# Reviewing nanobody edits against the putative mRNA interferase YoeB

The starting design was a 117-residue nanobody (VHH), modelled against a largely helical face of the putative mRNA interferase YoeB from the Bacteroidota/Chlorobiota group.

Target sequence: MYEVIPTKQALEDIESFRRAGDKASLKKIYALIEELYEHPYTGTGKPEPLKDNWSGYWSRRINKKDRLIYAVEEERVIVTVVQAKEHYGDK

Starting design: QLQLVESGGGLVQAGGSMRLSCAASGSIINKAMGWHRQAPGKQRELVAAIIEGITIYDDSVKGRFTISRDNTKNTVYLQMNSLKVEDTAVYYCARLLPDDDDDDWYWGQGTQVTVSS

The two are predicted to dock like this:
Amino acid sequence: MYEVIPTKQALEDIESFRRAGDKASLKKIYALIEELYEHPYTGTGKPEPLKDNWSGYWSRRINKKDRLIYAVEEERVIVTVVQAKEHYGDK
Amino acid sequence: QLQLVESGGGLVQAGGSMRLSCAASGSIINKAMGWHRQAPGKQRELVAAIIEGITIYDDSVKGRFTISRDNTKNTVYLQMNSLKVEDTAVYYCARLLPDDDDDDWYWGQGTQVTVSS
Repeated sequence: MYEVIPTKQALEDIESFRRAGDKASLKKIYALIEELYEHPYTGTGKPEPLKDNWSGYWSRRINKKDRLIYAVEEERVIVTVVQAKEHYGDK
Repeated sequence: QLQLVESGGGLVQAGGSMRLSCAASGSIINKAMGWHRQAPGKQRELVAAIIEGITIYDDSVKGRFTISRDNTKNTVYLQMNSLKVEDTAVYYCARLLPDDDDDDWYWGQGTQVTVSS
């Protein structure tokens, strides 16, 4: 069983779905987080390893646009969720 | 299916505090749990949610309400401080069901919280 730790950015992203009243995305996010505690590489949301500047990270689909991005540290048994919303256009 | 029983509601004066409890019939470890409320004439709305140490709050309660859990007792709590008349509602303990066909949470029968001025 992994420990799942969200970053400040990930928490802000989750909060933004709540503020927008996007119940479906919030439900999906919590469902994905439940899976990350037990099986970070398999499950719903089409888990895939990322490439290029995100090499070493994984994604799960939240909705049409947004992805849950996370890293798995097997030696520490930790999953770090780094964001839950697409941030193109942000620096 | 997890059975949820809310308790701890009642009448309280504005500015007061109250703690709601939600007893689950089985393990809540790594399960997303929450509190919703429904005020008269309004739709049911999420108040707070928790999965282990990850919490989220509605803006209207942030800083005043605290959601927590005790996995050894299969219980979720909502500590409500600085209560306002607009917090008056039926409060429902809820379980997010990841594999459900429905967008709604599964929840119990509710407990009434009435905040008087």

All structures and binding effects described here were computed, and none was measured. Numbering runs sequentially along each chain and follows no antibody scheme.

Binder Ala32, Ala49, Ile51, Ile56 and Leu96 gathered around target Tyr30, while binder Asn30 and Glu52 lay against target Tyr37. Charged pairs flanked this packing. Binder Arg95 paired with target Glu34, and binder Asp58, Asp59 and Lys62 met a helical stretch carrying target Glu15, Arg18 and Arg19. Each mutant was built from the best design so far, the incumbent, and compared with it.

## Asn30 to Met and Thr55 to Met

With Asn30 to Met and Thr55 to Met engineered in, the binder was predicted to be a looser partner. Asn30 in CDR1 had rested against target Met1 and Tyr37, while Thr55 in CDR2 had only grazed target Tyr30. The mutant could not be placed reliably, so neither methionine could be singled out, and both were dropped.

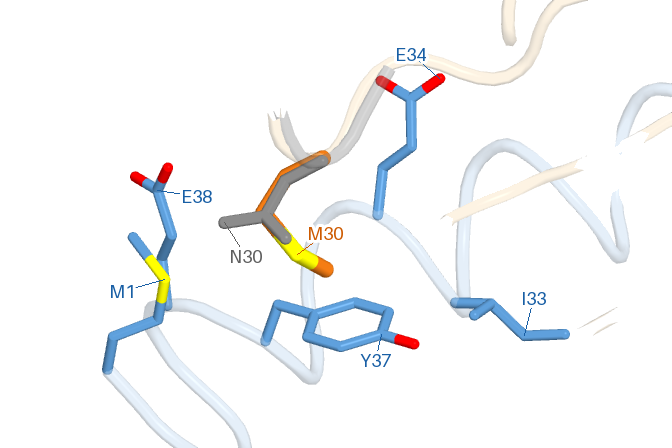
Asn30 to Met, laid onto the earlier pose, with the old side chain gray, the new one orange, and target Met1, Tyr37 and their neighbours blue. Each close-up shows one of several predicted models, with close polar atoms joined by dashes; some don't hold up in repeat predictions, and the text doesn't count them.

## Arg95 to Ala

Against the target, the Arg95 to Ala mutant was predicted to perform worse than the incumbent. Alanine cannot form the salt bridge that this CDR3 arginine had made with target Glu34, and no dependable pose emerged. The starting interface may have relied on that pairing, and the arginine stayed.

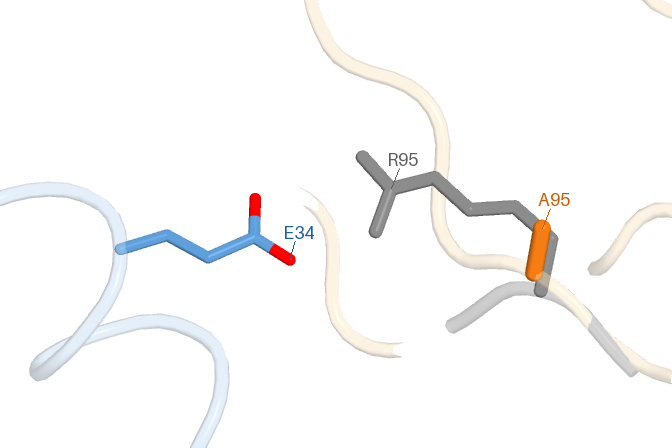
Arg95 to Ala, laid onto the earlier pose beside target Glu34.

## Glu52 to Met and Asp100 to Trp

This mutant carried Glu52 to Met and Asp100 to Trp; predicted binding was diminished. Glu52 in CDR2 had leaned on target Tyr37, and Asp100 in CDR3 had brushed target Lys27. Both edits traded a negative charge for a hydrophobic side chain, but without a trustworthy pose the cause stayed open. Neither was kept.

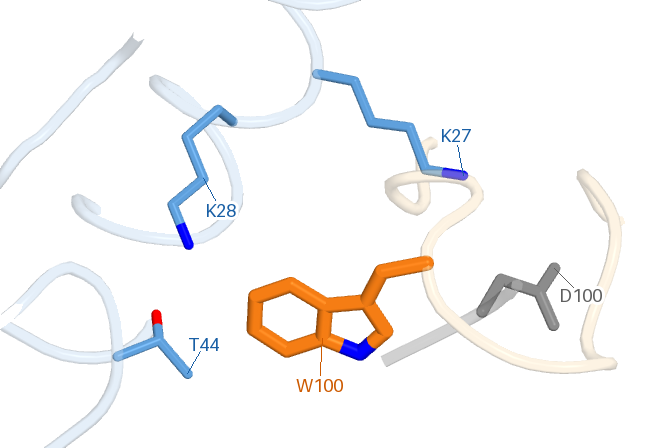
Asp100 to Trp, laid onto the earlier pose near target Lys27, Lys28 and Thr44.

## Glu52 to Ala, Ile56 to Asp and Pro98 to Ala

Modelling Glu52 to Ala, Ile56 to Asp and Pro98 to Ala suggested better binding. Ile56 in CDR2 had lain against target Ile14, Arg18 and Tyr30. Aspartate instead formed a salt bridge with that arginine and a hydrogen bond to the tyrosine, both natural partners for a carboxylate. Binder Ala52 and Ala98 kept their predecessors' contacts with target Tyr37 and Ala31, respectively.

Elsewhere, binder Leu96 reached target Ala31 and binder Trp105 reached target Tyr30, while binder Arg95 lost its bridge to target Glu34. The new polar contacts were a plausible source of the gain, although no edit was isolated. All three passed into the new incumbent.

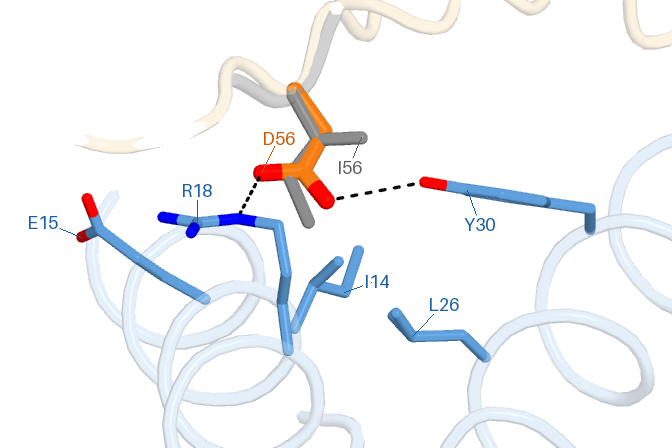
Ile56 to Asp among target Ile14, Arg18 and Tyr30.

## Lys31 to Arg, Ile54 to Phe and Asp56 to Val

Under evaluation were Lys31 to Arg, Ile54 to Phe and Asp56 to Val, and the result was predicted to be a far looser binder than the incumbent. Lys31 in CDR1 had made only glancing contact with target Glu34 and Glu38, and Ile54 in CDR2 had sat against target Pro6. Valine could not reproduce the polar bonds from Asp56 to target Arg18 and Tyr30, and phenylalanine may have crowded its site. Both explanations were inferences, since the pose was uncertain. The edits were discarded.

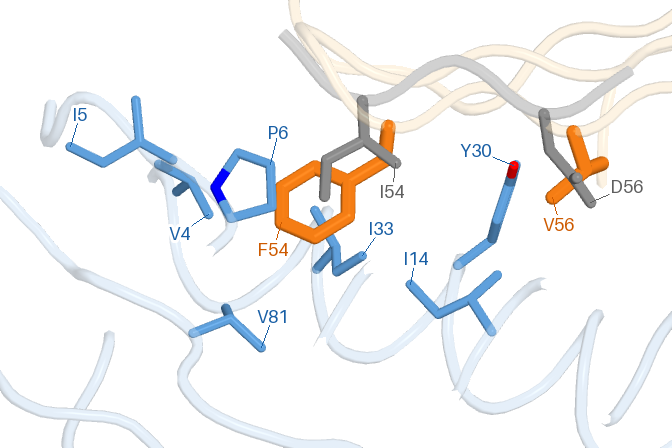
Ile54 to Phe and Asp56 to Val near target Pro6, Ile14, Tyr30 and Ile33.

## Ile51 to Leu, Ala52 to Val and Asp58 to Phe

The mutant with Ile51 to Leu, Ala52 to Val and Asp58 to Phe was compared with the incumbent, and its computed binding was judged far worse. Within CDR2, Ile51 had fitted against target Tyr30, Ile33 and Glu34, Ala52 had met target Tyr37, and Asp58 had scarcely reached target Arg18. Altered branching, added bulk or the lost charge could each have mattered, but no convincing complex was available to separate them. The incumbent stood.

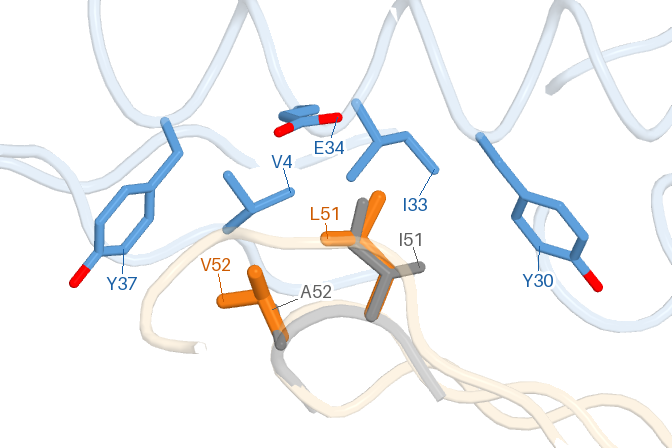
Ile51 to Leu and Ala52 to Val beside target Val4, Tyr30, Ile33, Glu34 and Tyr37.

## Asn30 to Ile and Asp58 to Trp

Once Asn30 to Ile and Asp58 to Trp were introduced, the target was expected to find the binder a looser partner. Asn30 had contacted target Tyr37, and Asp58 had been at the fringe of target Arg18. Both small polar residues became larger and more hydrophobic. The binding mode was unresolved, so contacts could not explain the loss, and neither edit was retained.

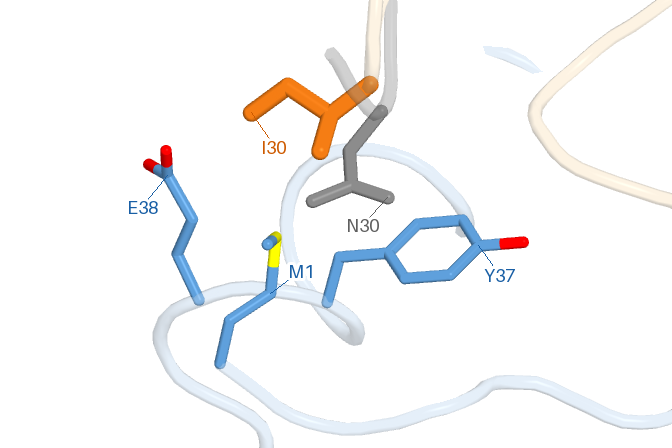
Asn30 to Ile near target Met1, Tyr37 and Glu38.

## Asn30 to Asp, Ala32 to Tyr and Tyr57 to Arg

The mutant combining Asn30 to Asp, Ala32 to Tyr and Tyr57 to Arg performed worse than the incumbent in the prediction. Ala32 in CDR1 had nestled against target Tyr30 and Glu34, with a backbone hydrogen bond to the latter, which probably left little room for a ring. Asn30 had touched target Tyr37, and Tyr57 in CDR2 had shared a backbone hydrogen bond with target Arg18. No reliable placement was found to test the crowding idea, and all three edits were dropped.

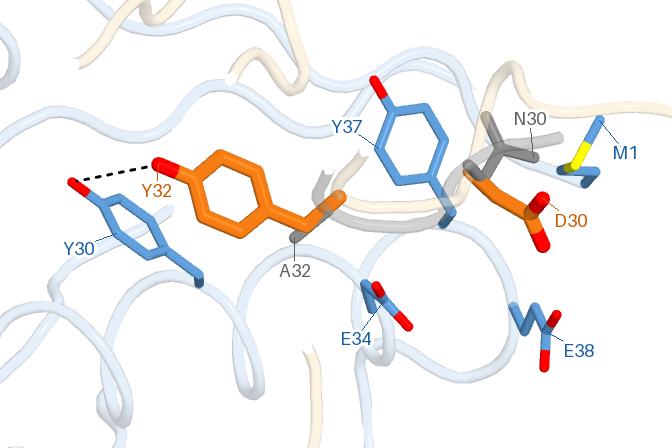
Asn30 to Asp and Ala32 to Tyr near target Tyr30, Glu34, Tyr37 and Glu38.

## Ile51 to Val

This mutant carried Ile51 to Val alone; predicted binding was greatly enhanced. Valine keeps the branching of isoleucine with one carbon fewer, and it still met target Tyr30, Ile33 and Glu34. Binder Leu46, in the framework, gained contact with target Tyr30, and binder Ala52 with target Val4. The shorter side chain may have let the surrounding surface settle closer. This mutant became the incumbent.

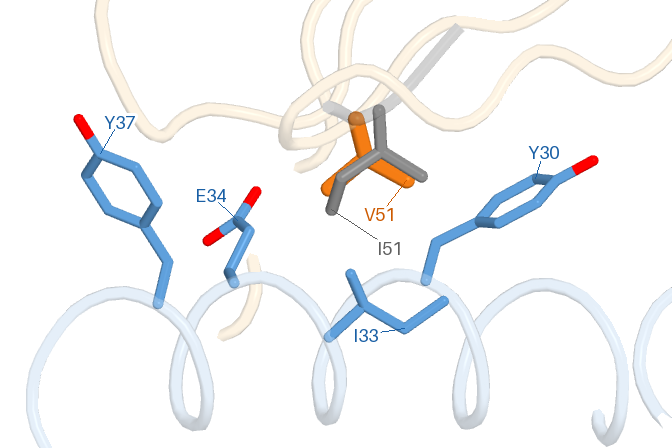
Ile51 to Val against target Tyr30, Ile33, Glu34 and Tyr37.

## Ile54 to Leu and Asp103 to Val

Modelling Ile54 to Leu with Asp103 to Val pointed to better binding. Leu54 stayed on target Pro6 but gave up target Ile33. In CDR3, Val103 preserved the backbone hydrogen bond to target Lys27 and added packing against that lysine and target Ala31. A nonpolar side chain suits an alanine methyl and the hydrocarbon stem of a lysine, although the gain could not be divided between the edits. Both were carried forward.

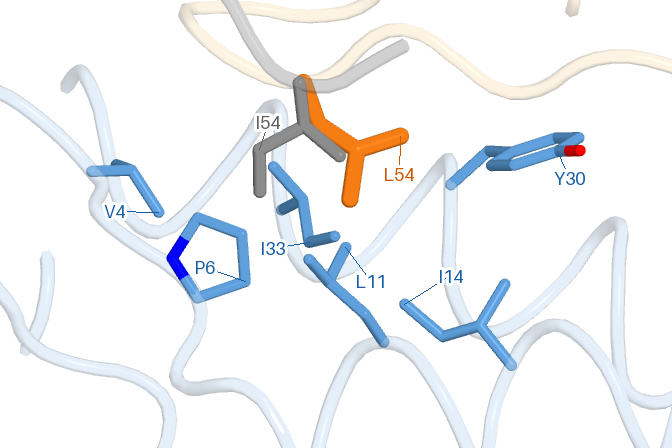
Ile54 to Leu with target Pro6, Ile33 and nearby residues.

## Val51 to Ile

The edit under evaluation was Val51 to Ile, and the result was predicted to bind more loosely than the incumbent. Isoleucine retained the valine's contacts and added packing and a backbone hydrogen bond with target Tyr37. However, binder Asn30 lost its hydrogen bond to that tyrosine, and binder Lys31 lost its packing and salt bridge with target Glu34. The extra carbon appeared to buy local contact at the expense of CDR1, so valine stayed.

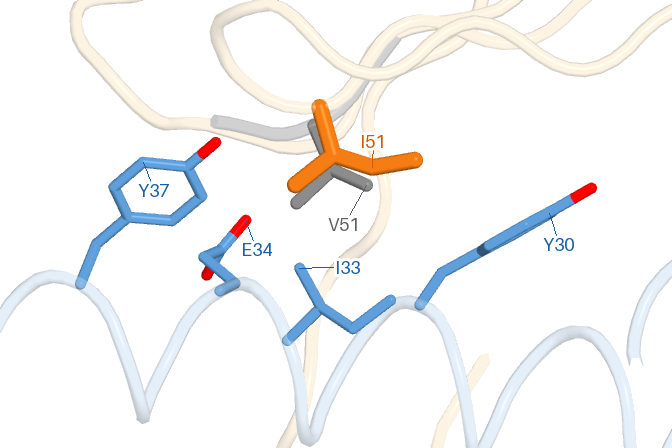
Val51 to Ile against target Tyr30, Ile33, Glu34 and Tyr37.

## Arg95 to Glu

The Arg95 to Glu mutant was set against the incumbent, and its predicted binding was judged about equivalent. In the incumbent, Arg95 again bridged to target Glu34, whereas glutamate found no lasting partner. Binder Lys31 also lost its packing against target Glu34 and its bridge to target Glu38.

These losses did not explain the level outcome. Possibly the salt bridge from binder Lys31 to target Glu34, absent when alanine was tried here, had made the arginine less necessary. The edit was not adopted.

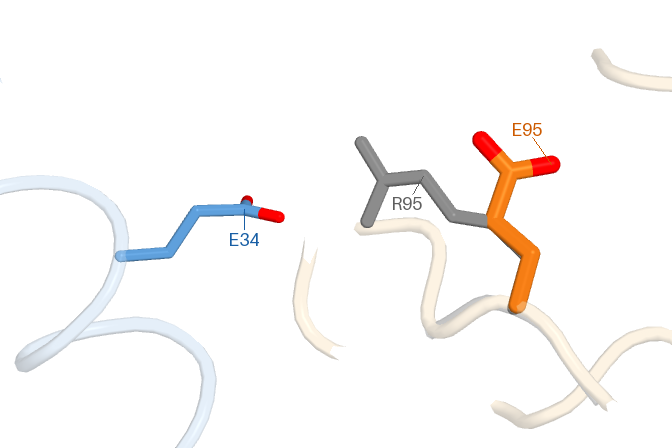
Arg95 to Glu beside target Glu34.

## Asn30 to Val and Arg95 to Ile

With Asn30 to Val and Arg95 to Ile built in, the binder was modelled as a looser partner. Val30 touched target Met1, Tyr37 and Glu38 but lacked the asparagine's hydrogen bond to the tyrosine. Ile95 gave up the bridge to target Glu34 and held no persistent contact.

Binder Ala32 and Leu54 gained packing with target Glu34 and Leu11, respectively. Meanwhile, binder Lys31 lost its bridge to target Glu38, and binder Val103 its backbone hydrogen bond to target Lys27. The added packing apparently did not repay the polar losses, and the pair was set aside.

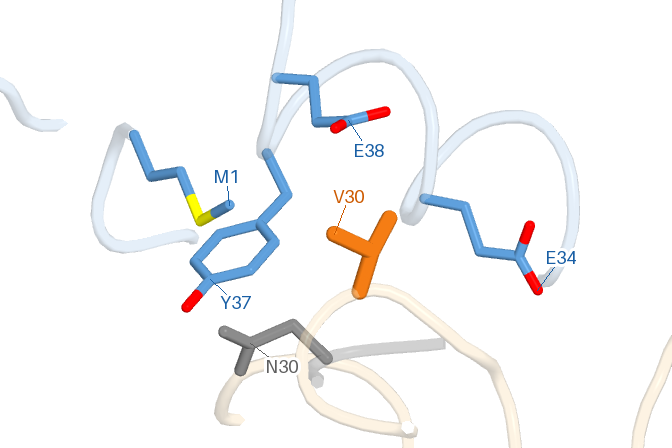
Asn30 to Val among target Met1, Glu34, Tyr37 and Glu38.

## Ile29 to Tyr

Against the target, the Ile29 to Tyr mutant was predicted to perform on par with the incumbent. Ile29 in CDR1 had only skimmed target Tyr37, whereas the new tyrosine lay against it and formed a hydrogen bond. The contacts did not reveal why this brought no clear benefit. Isoleucine remained.

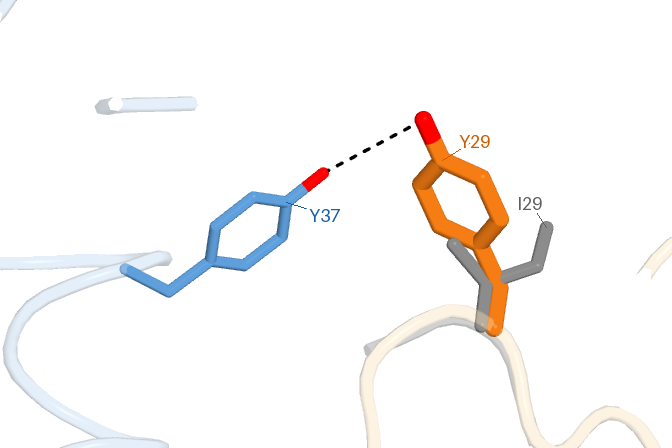
Ile29 to Tyr beside target Tyr37.

## Ala98 to Ser

This mutant carried Ala98 to Ser; computed binding was roughly preserved. Ala98 in CDR3 had made marginal contact with target Ala31, and serine made none consistently. Binder Asp101 gained a salt bridge with target Lys28, while binder Val103 lost its backbone hydrogen bond to target Lys27. These changes may have offset each other, and alanine was retained.

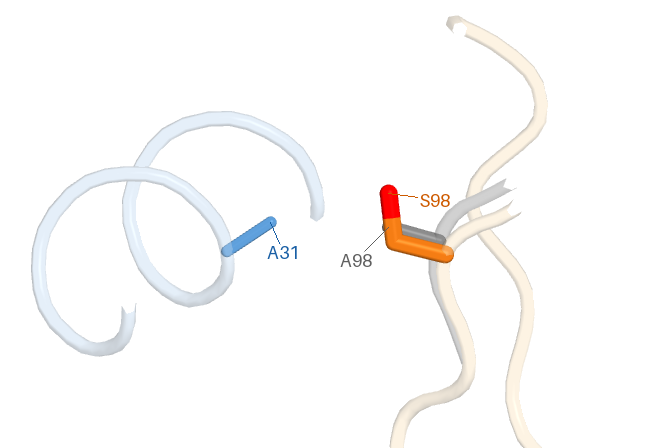
Ala98 to Ser near target Ala31.

## Asn30 to Arg and Asp56 to Asn

Modelling Asn30 to Arg with Asp56 to Asn suggested far poorer binding. Asn30 had hydrogen-bonded to target Tyr37, and Asp56 had engaged target Arg18 and Tyr30. Asparagine resembles aspartate in shape but lacks the charge for a salt bridge, while arginine at position 30 was much longer than the residue it replaced. Either could have done the damage, and the mutant had no well-defined pose. Both edits were rejected.

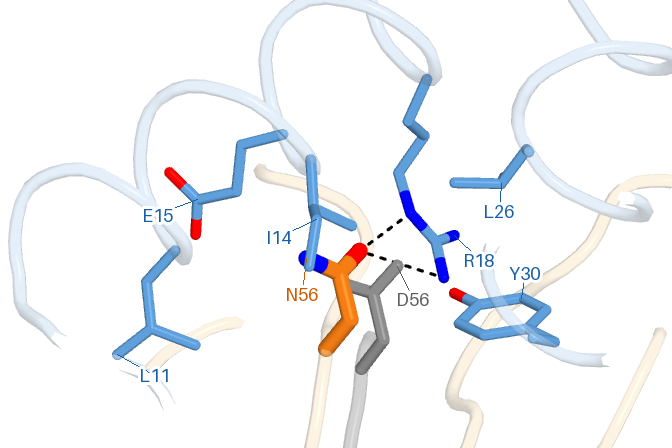
Asp56 to Asn among target Ile14, Glu15, Arg18 and Tyr30.

## Leu54 to Val

Leu54 to Val was evaluated, and the resulting binder was predicted to be about as tight as the incumbent. Valine maintained contact with target Pro6 and also reached target Ile33, as isoleucine once had. This nonpolar patch seemed to accept several aliphatic shapes. Leucine stayed in place.

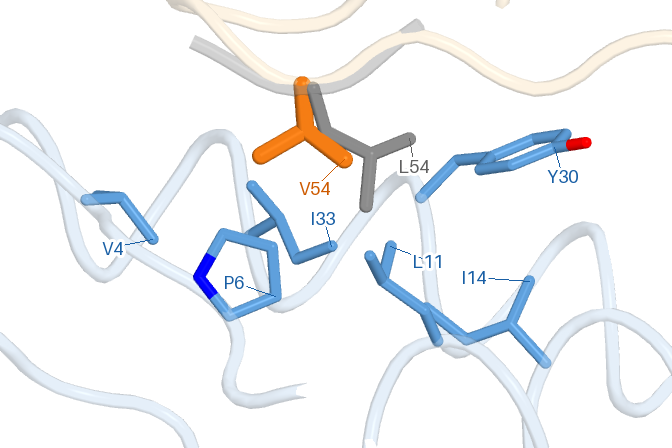
Leu54 to Val with target Pro6, Ile33 and nearby residues.

## Val103 to Trp

The Val103 to Trp mutant was compared with the incumbent, and its modelled binding was judged roughly equivalent. Tryptophan kept the backbone hydrogen bond to target Lys27 and the contact with target Ala31, but no longer packed against the lysine. The site apparently had room for a large ring without rewarding it, and valine was kept.

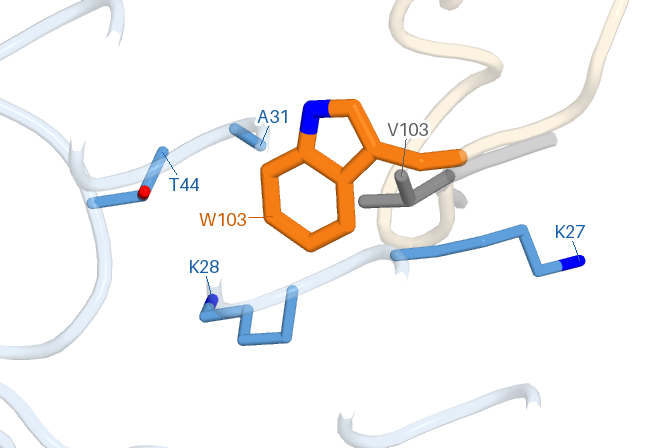
Val103 to Trp near target Lys27, Lys28, Ala31 and Thr44.

## The design carried forward

The best design overall was the incumbent established by Ile54 to Leu and Asp103 to Val. It also carried Ile51 to Val, Glu52 to Ala, Ile56 to Asp and Pro98 to Ala. Its predicted binding was far better than that of the start, and its interface was modelled with confidence.

Final design: QLQLVESGGGLVQAGGSMRLSCAASGSIINKAMGWHRQAPGKQRELVAAIVAGLTDYDDSVKGRFTISRDNTKNTVYLQMNSLKVEDTAVYYCARLLADDDDVDWYWGQGTQVTVSS

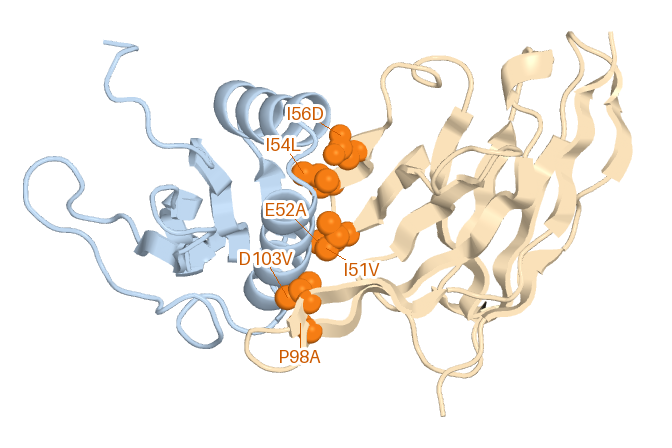
The whole final complex, with the target pale blue, the binder pale orange and side chains that differ from the start as orange spheres.

## What this target wants from a binder

The predictions favored compact nonpolar packing around target Tyr30, supplied by binder Leu46, Ala49, Val51, Leu96 and Trp105. The clearest preference was for valine over isoleucine at binder position 51, which was tested alone in both directions. Nearby, the best design placed a small alanine at 52 against target Val4 and Tyr37, and an aliphatic residue at 54 against target Pro6. At binder position 103, valine and tryptophan served similarly beside target Lys27 and Ala31.

Around that core, the predictions favored matched polar partners. Binder Asp56 engaged target Arg18 and Tyr30, and binder Asn30 hydrogen-bonded to target Tyr37. Every mutant replacing either fared worse, though always alongside other edits. Binder Lys31 paired with target Glu34 and Glu38, and binder Arg95 appeared to matter more when those bridges were absent. Binder Asp59, Lys62 and Asp104 formed further salt bridges but were never varied.

The predictions argued against combinations that removed the negative charge at binder position 56, replaced Asn30, or put aromatic bulk at 32, 54 or 58. They also gave little reason to pursue extra contacts for their own sake, especially where a larger side chain cost its neighbours their hydrogen bonds and salt bridges.